A nanobody against a Pseudomonas DUF1493 protein

The site on this DUF1493 domain-containing protein, from an unclassified Pseudomonas, posed a mixed chemical problem. Its largely helical surface placed leucine, isoleucine and phenylalanine side chains among acidic and basic ones, so a binder had to cover nonpolar surface while accommodating charges of both signs. All structures were computational models, and the outcomes drawn from them were predictions, not measurements.

Target sequence: MNLAPHFPDDRPMHLLMQLLHEELGLPERKTISLGTCVNFDLGCDGADARQLMEALEEQFDVDLNDFDSHRYFHPEGQDLSLKRRAKGRGEKLPMTIGMLYQLIKTQHWDTAELERL

Starting nanobody: QVQLVESGGGLVQAGGSLRLSCAASGSISNAFRLGWYRQAPGKQRELVAVIIGGSVIKYADSVEGRSTISSDNAKNTVYLQLSSLKPEDTAVYYCNAKLQVAPGTSLLYDYWGQGTQVTVSS

Predicted complex (target, then binder):
């Protein structure tokens, strides 16, 4: 796994990267940066997205009361394939590693703050 | 496998100050979270002050400006200084440490002390 220059090297980042590897698998040869999108670049969607957010909440005790998964992920369920063909990723917002790092450090999801990153 | 022992609680008059200490039986230098929670009778346990990742400090609104959290990693001890105490601060105060279970995993485990009673009289 190759990390971009100035990638954070603290305990929260190490634990986040371990979680992302366990839940999604991280590419060995691709450079990872704070701008890397878990949804667009790492393929997180549907059930994988639910599991990731549940793991973040449970492992790091973060407050997800303001989190709206539909901003970033397609819903899991029967019609997911139709929505993906019709919508693609063009209607979804990026969820970056930098946003998740900030979430862990602040302990709560603030949509306006995180989307300005 | 890590034991936390709180001390420094007791009876104190409103407007007074108190310093709580929490001694850990093992290293806390790599903790994800170190801090203090409290629980008043009939209420849910609530955050008072925490250190995230060794550097980011978060206080509950009710104690912000009246509390200071710090740690001494060489002594494996975390402290909470409370000042301008109010009767509403009366609670059992619990030390918490959230530590990595093993190298190479994201799993964290919460360790809790048995609590120390703080009672603020008017």
């Amino acid at each position: 796994m190759n990390l971009a220059p100035h990638f954070p090297d603290d305990r929260p980042m190490h634990l986040l990267m371990q979680l992302l590897h366990e839940e999604l698998g991280l590419p060995e040869r691709k450079t990872i940066s704070l701008g890397t999108c878990v949804n667009f670049d790492l393929g997180c969607d549907g059930a994988d997205a639910r599991q990731l957010m549940e793991a973040l909440e449970e492992q790091f005790d973060v407050d997800l009361n303001d989190f709206d998964s539909h901003r970033y992920f397609h819903p899991e369920g029967q019609d997911l394939s139709l929505k993906r063909r019709a919508k693609g990723r063009g209607e979804k917002l990026p969820m970056t590693i930098g946003m998740l790092y900030q979430l862990i450090k602040t302990q709560h999801w603030d949509t306006a703050e995180l989307e300005r990153l | 496998q890590v034991q936390l022992v709180e001390s420094g609680g007791g009876l104190v008059q409103a407007g007074g100050s108190l310093r709580l200490s929490c001694a850990a039986s093992g290293s806390i230098s790599n903790a994800f979270r170190l801090g203090w929670y409290r629980q008043a009778p009939g209420k849910q346990r609530e955050l008072v002050a925490v250190i995230i990742g060794g550097s980011v400090i978060k206080y509950a609104d009710s104690v912000e400006g009246r509390s200071t959290i710090s740690s001494d990693n060489a002594k494996n001890t975390v402290y909470l200084q409370l000042s301008s105490l109010k009767p509403e601060d009366t609670a059992v105060y619990y030390c918490n440490a959230k530590l990595q279970v093993a190298p190479g995993t994201s799993l964290l485990y919460d360790y809790w002390g048995q609590g120390t009673q703080v009672t603020v009289s008017s």

Residues were numbered sequentially along each chain, not by an antibody scheme. In the starting model, binder F32 in CDR1 packed against target P12, L15, F60 and I104, while L108 in CDR3 also rested on L15 and F60. Binder R33 and K98 formed salt bridges with target D61, close to the like charge of binder D110. Every change was made in the nanobody, and each variant was compared with the incumbent, the best design up to that point. A variant was carried forward only if it ranked higher.

A31→G + R33→L + S106→T ranked far lower than the starting design. In CDR1, A31 had only grazed target R11, but R33 had paired with target D61, which leucine cannot do. In CDR3, S106 had packed against target Q18 and L19 and hydrogen-bonded to E22. The variant had no reliable binding geometry, and the loss could not be assigned to one change.

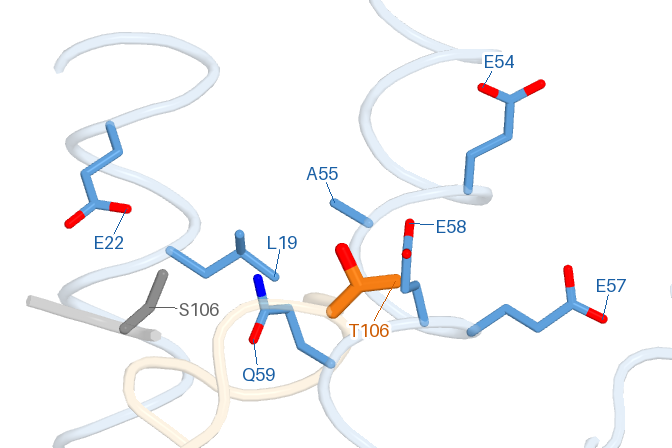
S106→T laid onto the earlier pose, with the old side chain in gray, the new one in orange and target residues, including L19, E22 and Q59, in blue. Throughout, dashed lines are the polar contacts of just the one model drawn; the discussion ignores those that don't recur across predictions.

R33→W also ranked far lower. It replaced the cationic partner of target D61 with a bulky, neutral ring, and the complex could no longer be modeled with confidence. Lost charge pairing was a plausible cause, although crowding could have contributed.

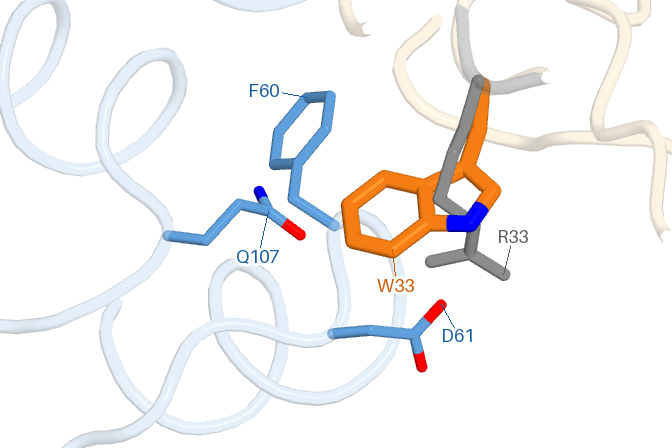
R33→W laid onto the earlier pose, with target F60, D61 and Q107.

V56→E ranked higher and became the incumbent. Valine at this CDR2 position had simply packed against target K105. Glutamate kept that packing and added a salt bridge, which probably explained the gain, since a lysine offers both a hydrocarbon stem and a charged tip. Elsewhere, the backbones of binder S29, A31 and G53 gained hydrogen bonds to target R11, while Q100 lost its bond to R11 and F32 lost contact with target P12.

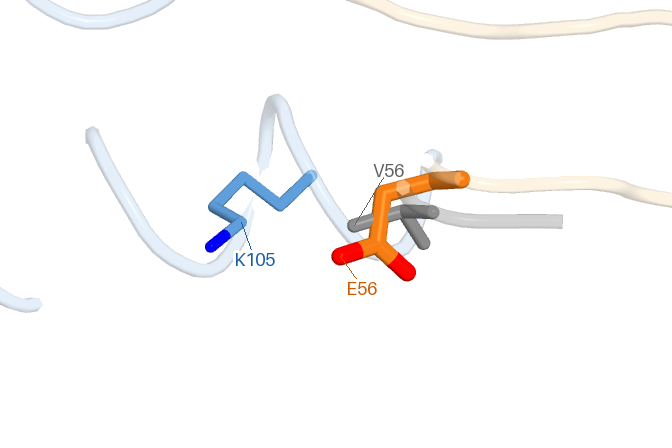
V56→E with target K105.

F32→L + G104→Y + L107→I ranked far below the new incumbent. F32 had covered target L15, F60 and I104, whereas the two CDR3 residues were peripheral, with G104 brushing target Q18 and E22 and L107 brushing Q59. No dependable pose emerged. Either the smaller side chain at 32 or the replacement of a flexible glycine by tyrosine might have been responsible.

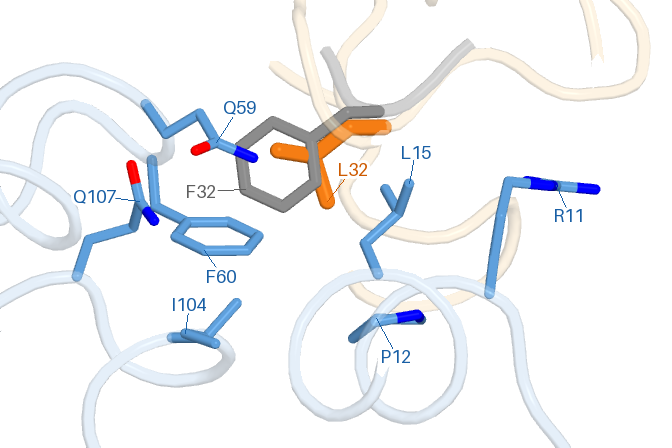
F32→L with surrounding target residues, including L15, F60 and I104.

F32→L + R33→K + L107→I ranked lower. Binder L32 still packed against target L15 and F60 but did not reach I104. K33 preserved the salt bridge to target D61 and also packed against and hydrogen-bonded to Q107, while I107 remained marginal. Binder K98 and L108 both lost hydrogen bonds to target Q59. The reduced nonpolar coverage and the missing bonds may have outweighed the new contacts.

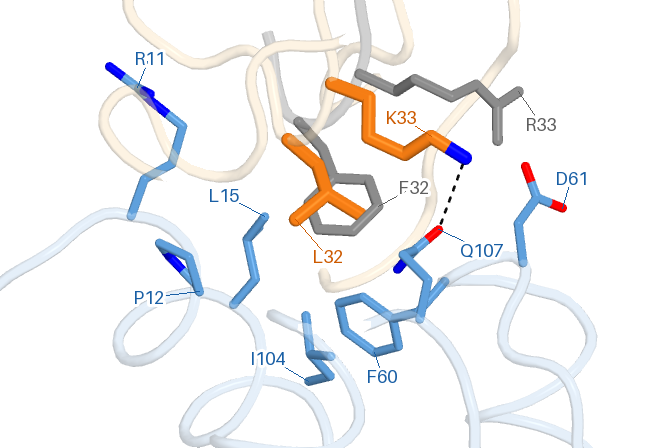
F32→L + R33→K with target residues including L15, F60, D61, I104 and Q107.

F32→L alone ranked far lower and left the binding geometry uncertain. Leucine is hydrophobic but lacks the broad face of phenylalanine, so the result suggested that spanning target L15, F60 and I104 depended on size and shape. Why the same change cost less alongside R33→K + L107→I was not established.

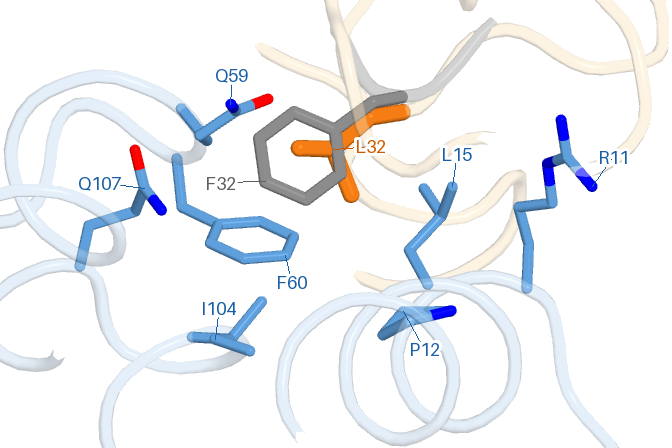
F32→L with nearby target residues, including P12, L15, F60 and I104.

With K98→A, the design ranked far lower. This CDR3 lysine had formed a salt bridge with target D61 and a hydrogen bond to the backbone of Q59. Alanine could supply neither, and the model gave no trustworthy pose. The lysine may also have offset the repulsion between binder D110 and target D61.

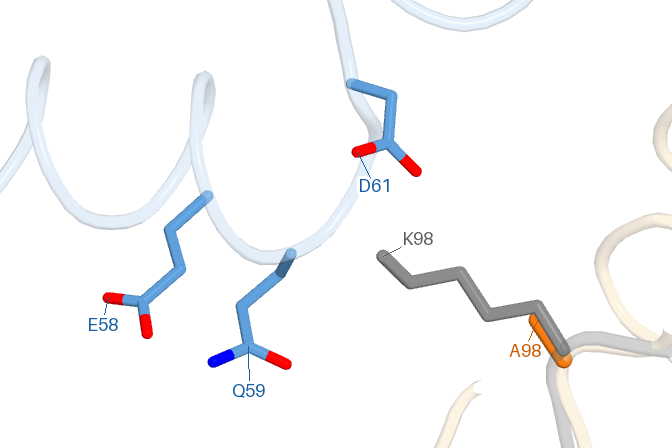
K98→A laid onto the earlier pose, with target E58, Q59 and D61.

The combination A31→D + G104→N + S106→N ranked far lower. A31 had bonded to target R11 through its backbone, G104 had made little contact, and S106 had lain against target Q18, L19 and E22. All three replacements were larger and polar, but without a credible model of the complex their effects could not be separated.

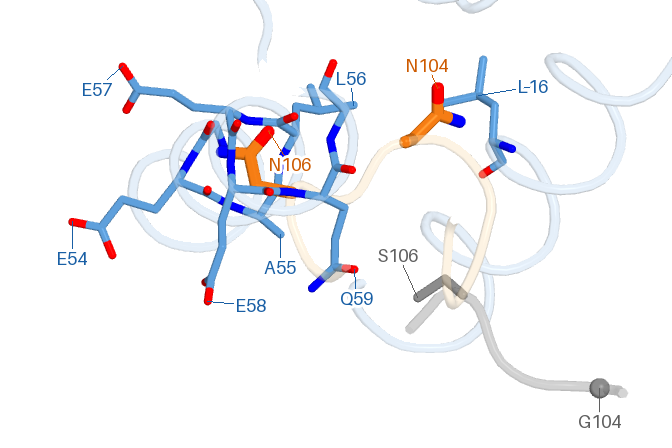
G104→N + S106→N laid onto the earlier pose, with target residues including L16, E58, Q59 and F60.

N30→M + E56→A + L108→I likewise ranked far lower, and its placement on the target was unresolved. N30 in CDR1 had only skimmed target R11. Alanine at 56 removed the charge that paired with target K105, and isoleucine at 108 moved the branch point of a side chain that had fitted against target L15 and F60. Either of those two changes could have disturbed the interface.

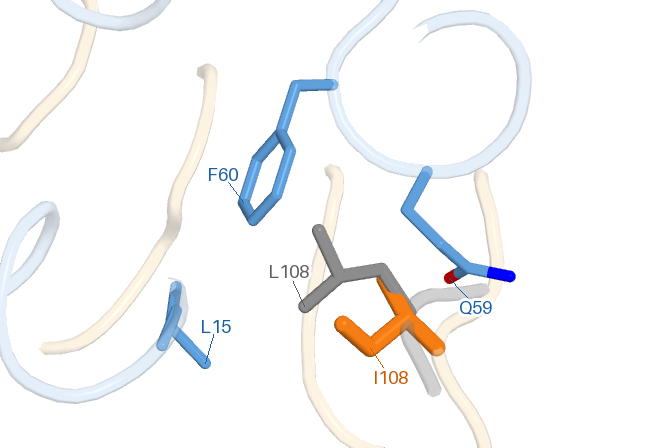
L108→I laid onto the earlier pose, with target L15, Q59 and F60.

S106→F ranked lower. Serine had fitted against target Q18 and L19, with both its backbone and its side chain hydrogen-bonded to E22. The phenylalanine variant had no well-defined pose. Its ring may have been too large for this spot on the helix, and it also lacked the hydroxyl.

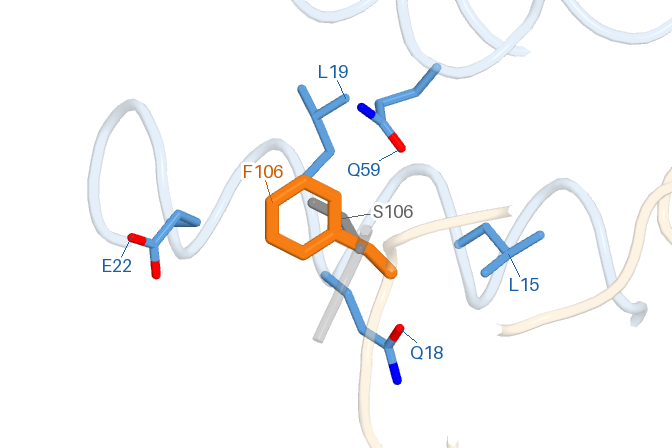
S106→F with target L15, Q18, L19, E22 and Q59.

K98→T ranked far below the incumbent and again yielded no reliable complex. Threonine can hydrogen-bond, but it is short and uncharged. Together with the alanine result, this suggested that engaging target D61 and the Q59 backbone took the reach and positive charge of lysine.

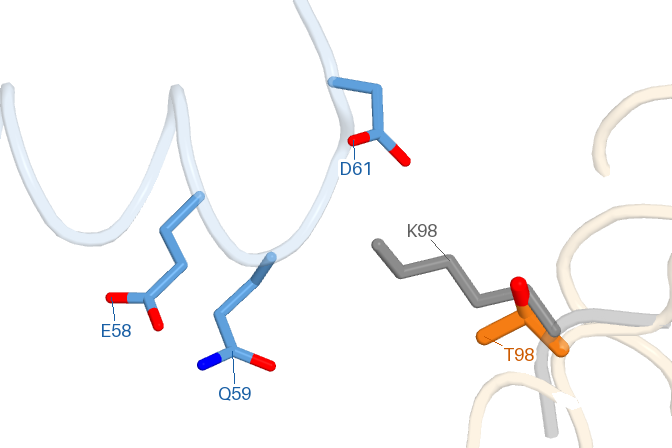
K98→T laid onto the earlier pose, with target E58, Q59 and D61.

Q100→V ranked lower. In the incumbent, this CDR3 glutamine had packed against target L15, yet a more hydrophobic replacement left the pose in doubt. That contact alone did not explain the result. Valine may have been too short, and it could not form the hydrogen bonds to target R11 and Q18 seen in the starting model.

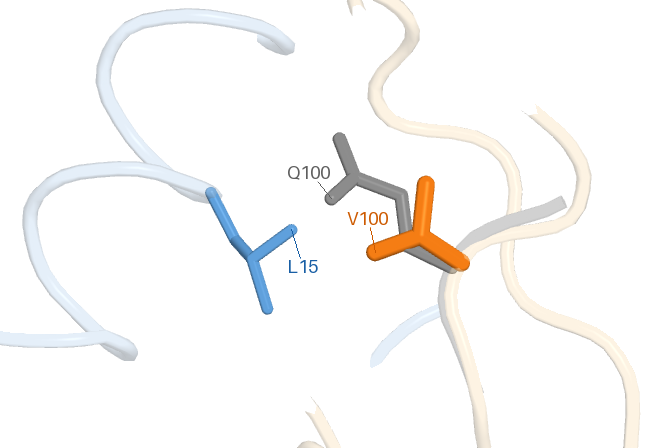
Q100→V with target L15.

R33→K ranked higher and was carried forward with E56. Lysine retained the salt bridge to target D61, while binder K98 gained packing against D61 and lost its hydrogen bond to the Q59 backbone. The slimmer cation may have let both side chains settle around the aspartate, although the contacts did not clearly account for the advantage.

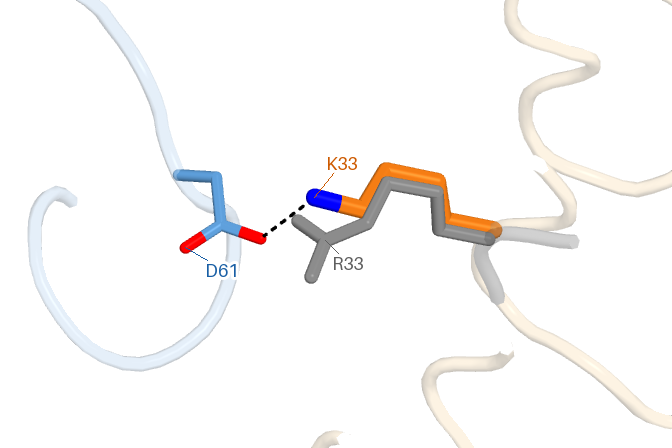
R33→K with target D61.

I52→P ranked far lower than this incumbent. The CDR2 isoleucine had packed against target Q107, and with proline no convincing pose was found. Proline restricts the backbone and removes its amide hydrogen, so it may have distorted the loop as well as giving up the packing.

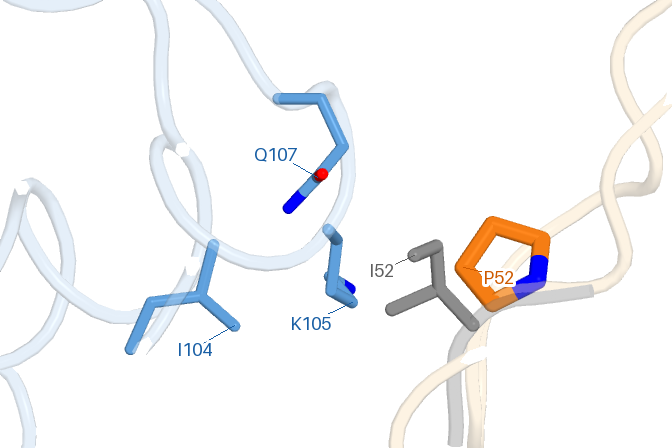
I52→P with target I104, K105 and Q107.

F32→L + S106→V + L107→I ranked far lower. It reduced the side chain covering target L15, F60 and I104, removed the hydroxyl that bonded to E22, and altered a marginal contact with Q59. The resulting geometry was unreliable. Given its effect alone, F32→L was the leading suspect, although this variant did not isolate it.

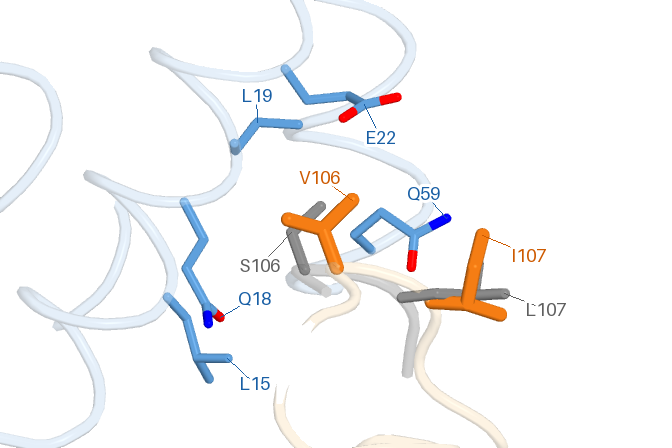
S106→V + L107→I with target L15, Q18, L19, E22 and Q59.

A102→N + S106→V + L107→I ranked higher, and all three CDR3 changes entered the incumbent. V106 gave up the serine's side-chain hydrogen bond but kept the backbone bond to target E22 and packed against L15, Q18, L19 and E22. The backbones of binder P103 and T105 gained hydrogen bonds to target Q18, and K98 traded packing on Q59 for a bond to its backbone. Position 102 had no consistent target contact before or after, and I107 still only brushed Q59. Broader packing by a compact nonpolar residue at 106 was a reasonable explanation, but the other two changes could have helped by shaping the loop.

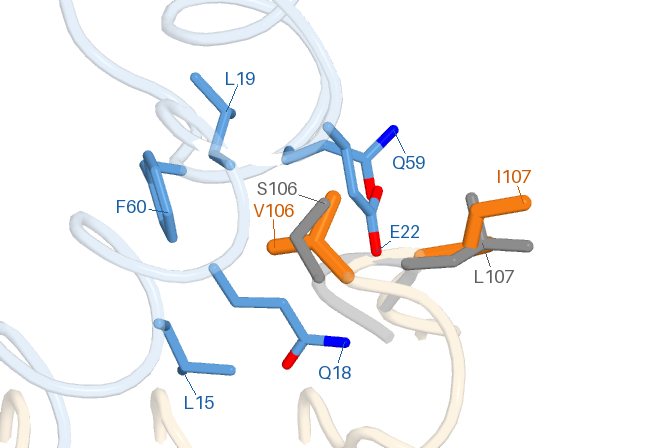
S106→V + L107→I with target L15, Q18, L19, E22, Q59 and F60.

L108→P ranked far lower. Leucine had packed against target L15 and F60 and made a backbone hydrogen bond to Q59. Proline has less reach and cannot donate a backbone hydrogen bond, so it may have compromised both roles. The complex could not be placed with confidence.

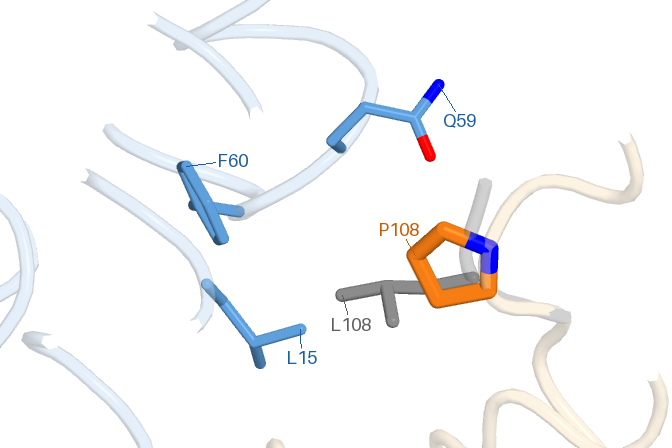
L108→P laid onto the earlier pose, with target L15, Q59 and F60.

E56→M + V106→S + I107→A ranked lower. Methionine packed against target K105 without a salt bridge. Serine regained its side-chain hydrogen bond to target E22 but lost the packing on L15 and E22. A107 remained marginal, and binder K98 regained packing on target Q59. The decline was consistent with contributions from the charge at 56 and the packing at 106, without separating them.

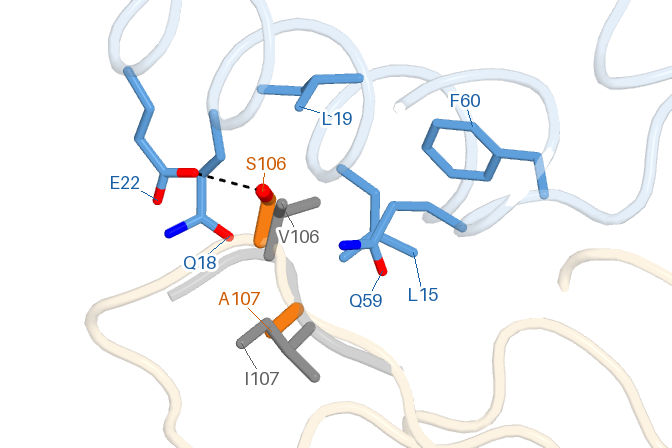
V106→S + I107→A with target L15, Q18, L19, E22, Q59 and F60.

The best design overall carried R33→K + V56→E + A102→N + S106→V + L107→I. It ranked far higher than the starting nanobody, and its interface was predicted with confidence.

Final nanobody: QVQLVESGGGLVQAGGSLRLSCAASGSISNAFKLGWYRQAPGKQRELVAVIIGGSEIKYADSVEGRSTISSDNAKNTVYLQLSSLKPEDTAVYYCNAKLQVNPGTVILYDYWGQGTQVTVSS

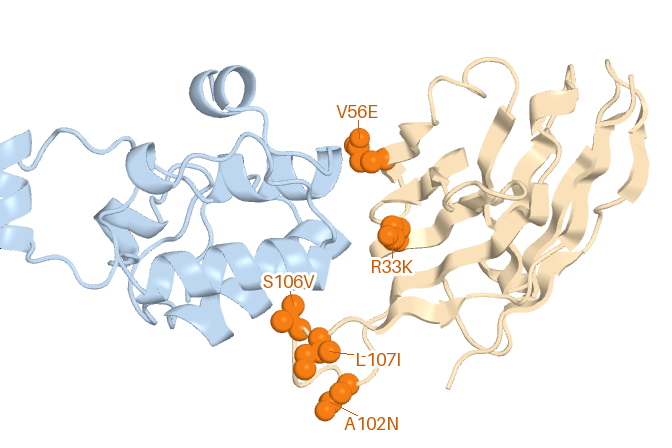
The final complex, with the target in pale blue, the binder in pale orange and side chains that differ from the start as orange spheres.

The predictions favored a binder that covered the target's nonpolar patch and matched the charges around it. Phenylalanine at binder position 32 and leucine at 108 covered target L15 and F60, with F32 extending to I104. Lysines at 33 and 98 paired with target D61, and glutamate at 56 paired with K105. Isoleucine at 52 packed on target Q107, and glutamine at 100 hydrogen-bonded to R11 and Q18. A small residue suited position 106, with valine in the best combination, while the CDR3 backbone bonded to target Q18, E22 and Q59. The predictions argued against shrinking F32, neutral residues at 33 or 98, valine at 100, a bulky ring at 106, and proline at 52 or 108.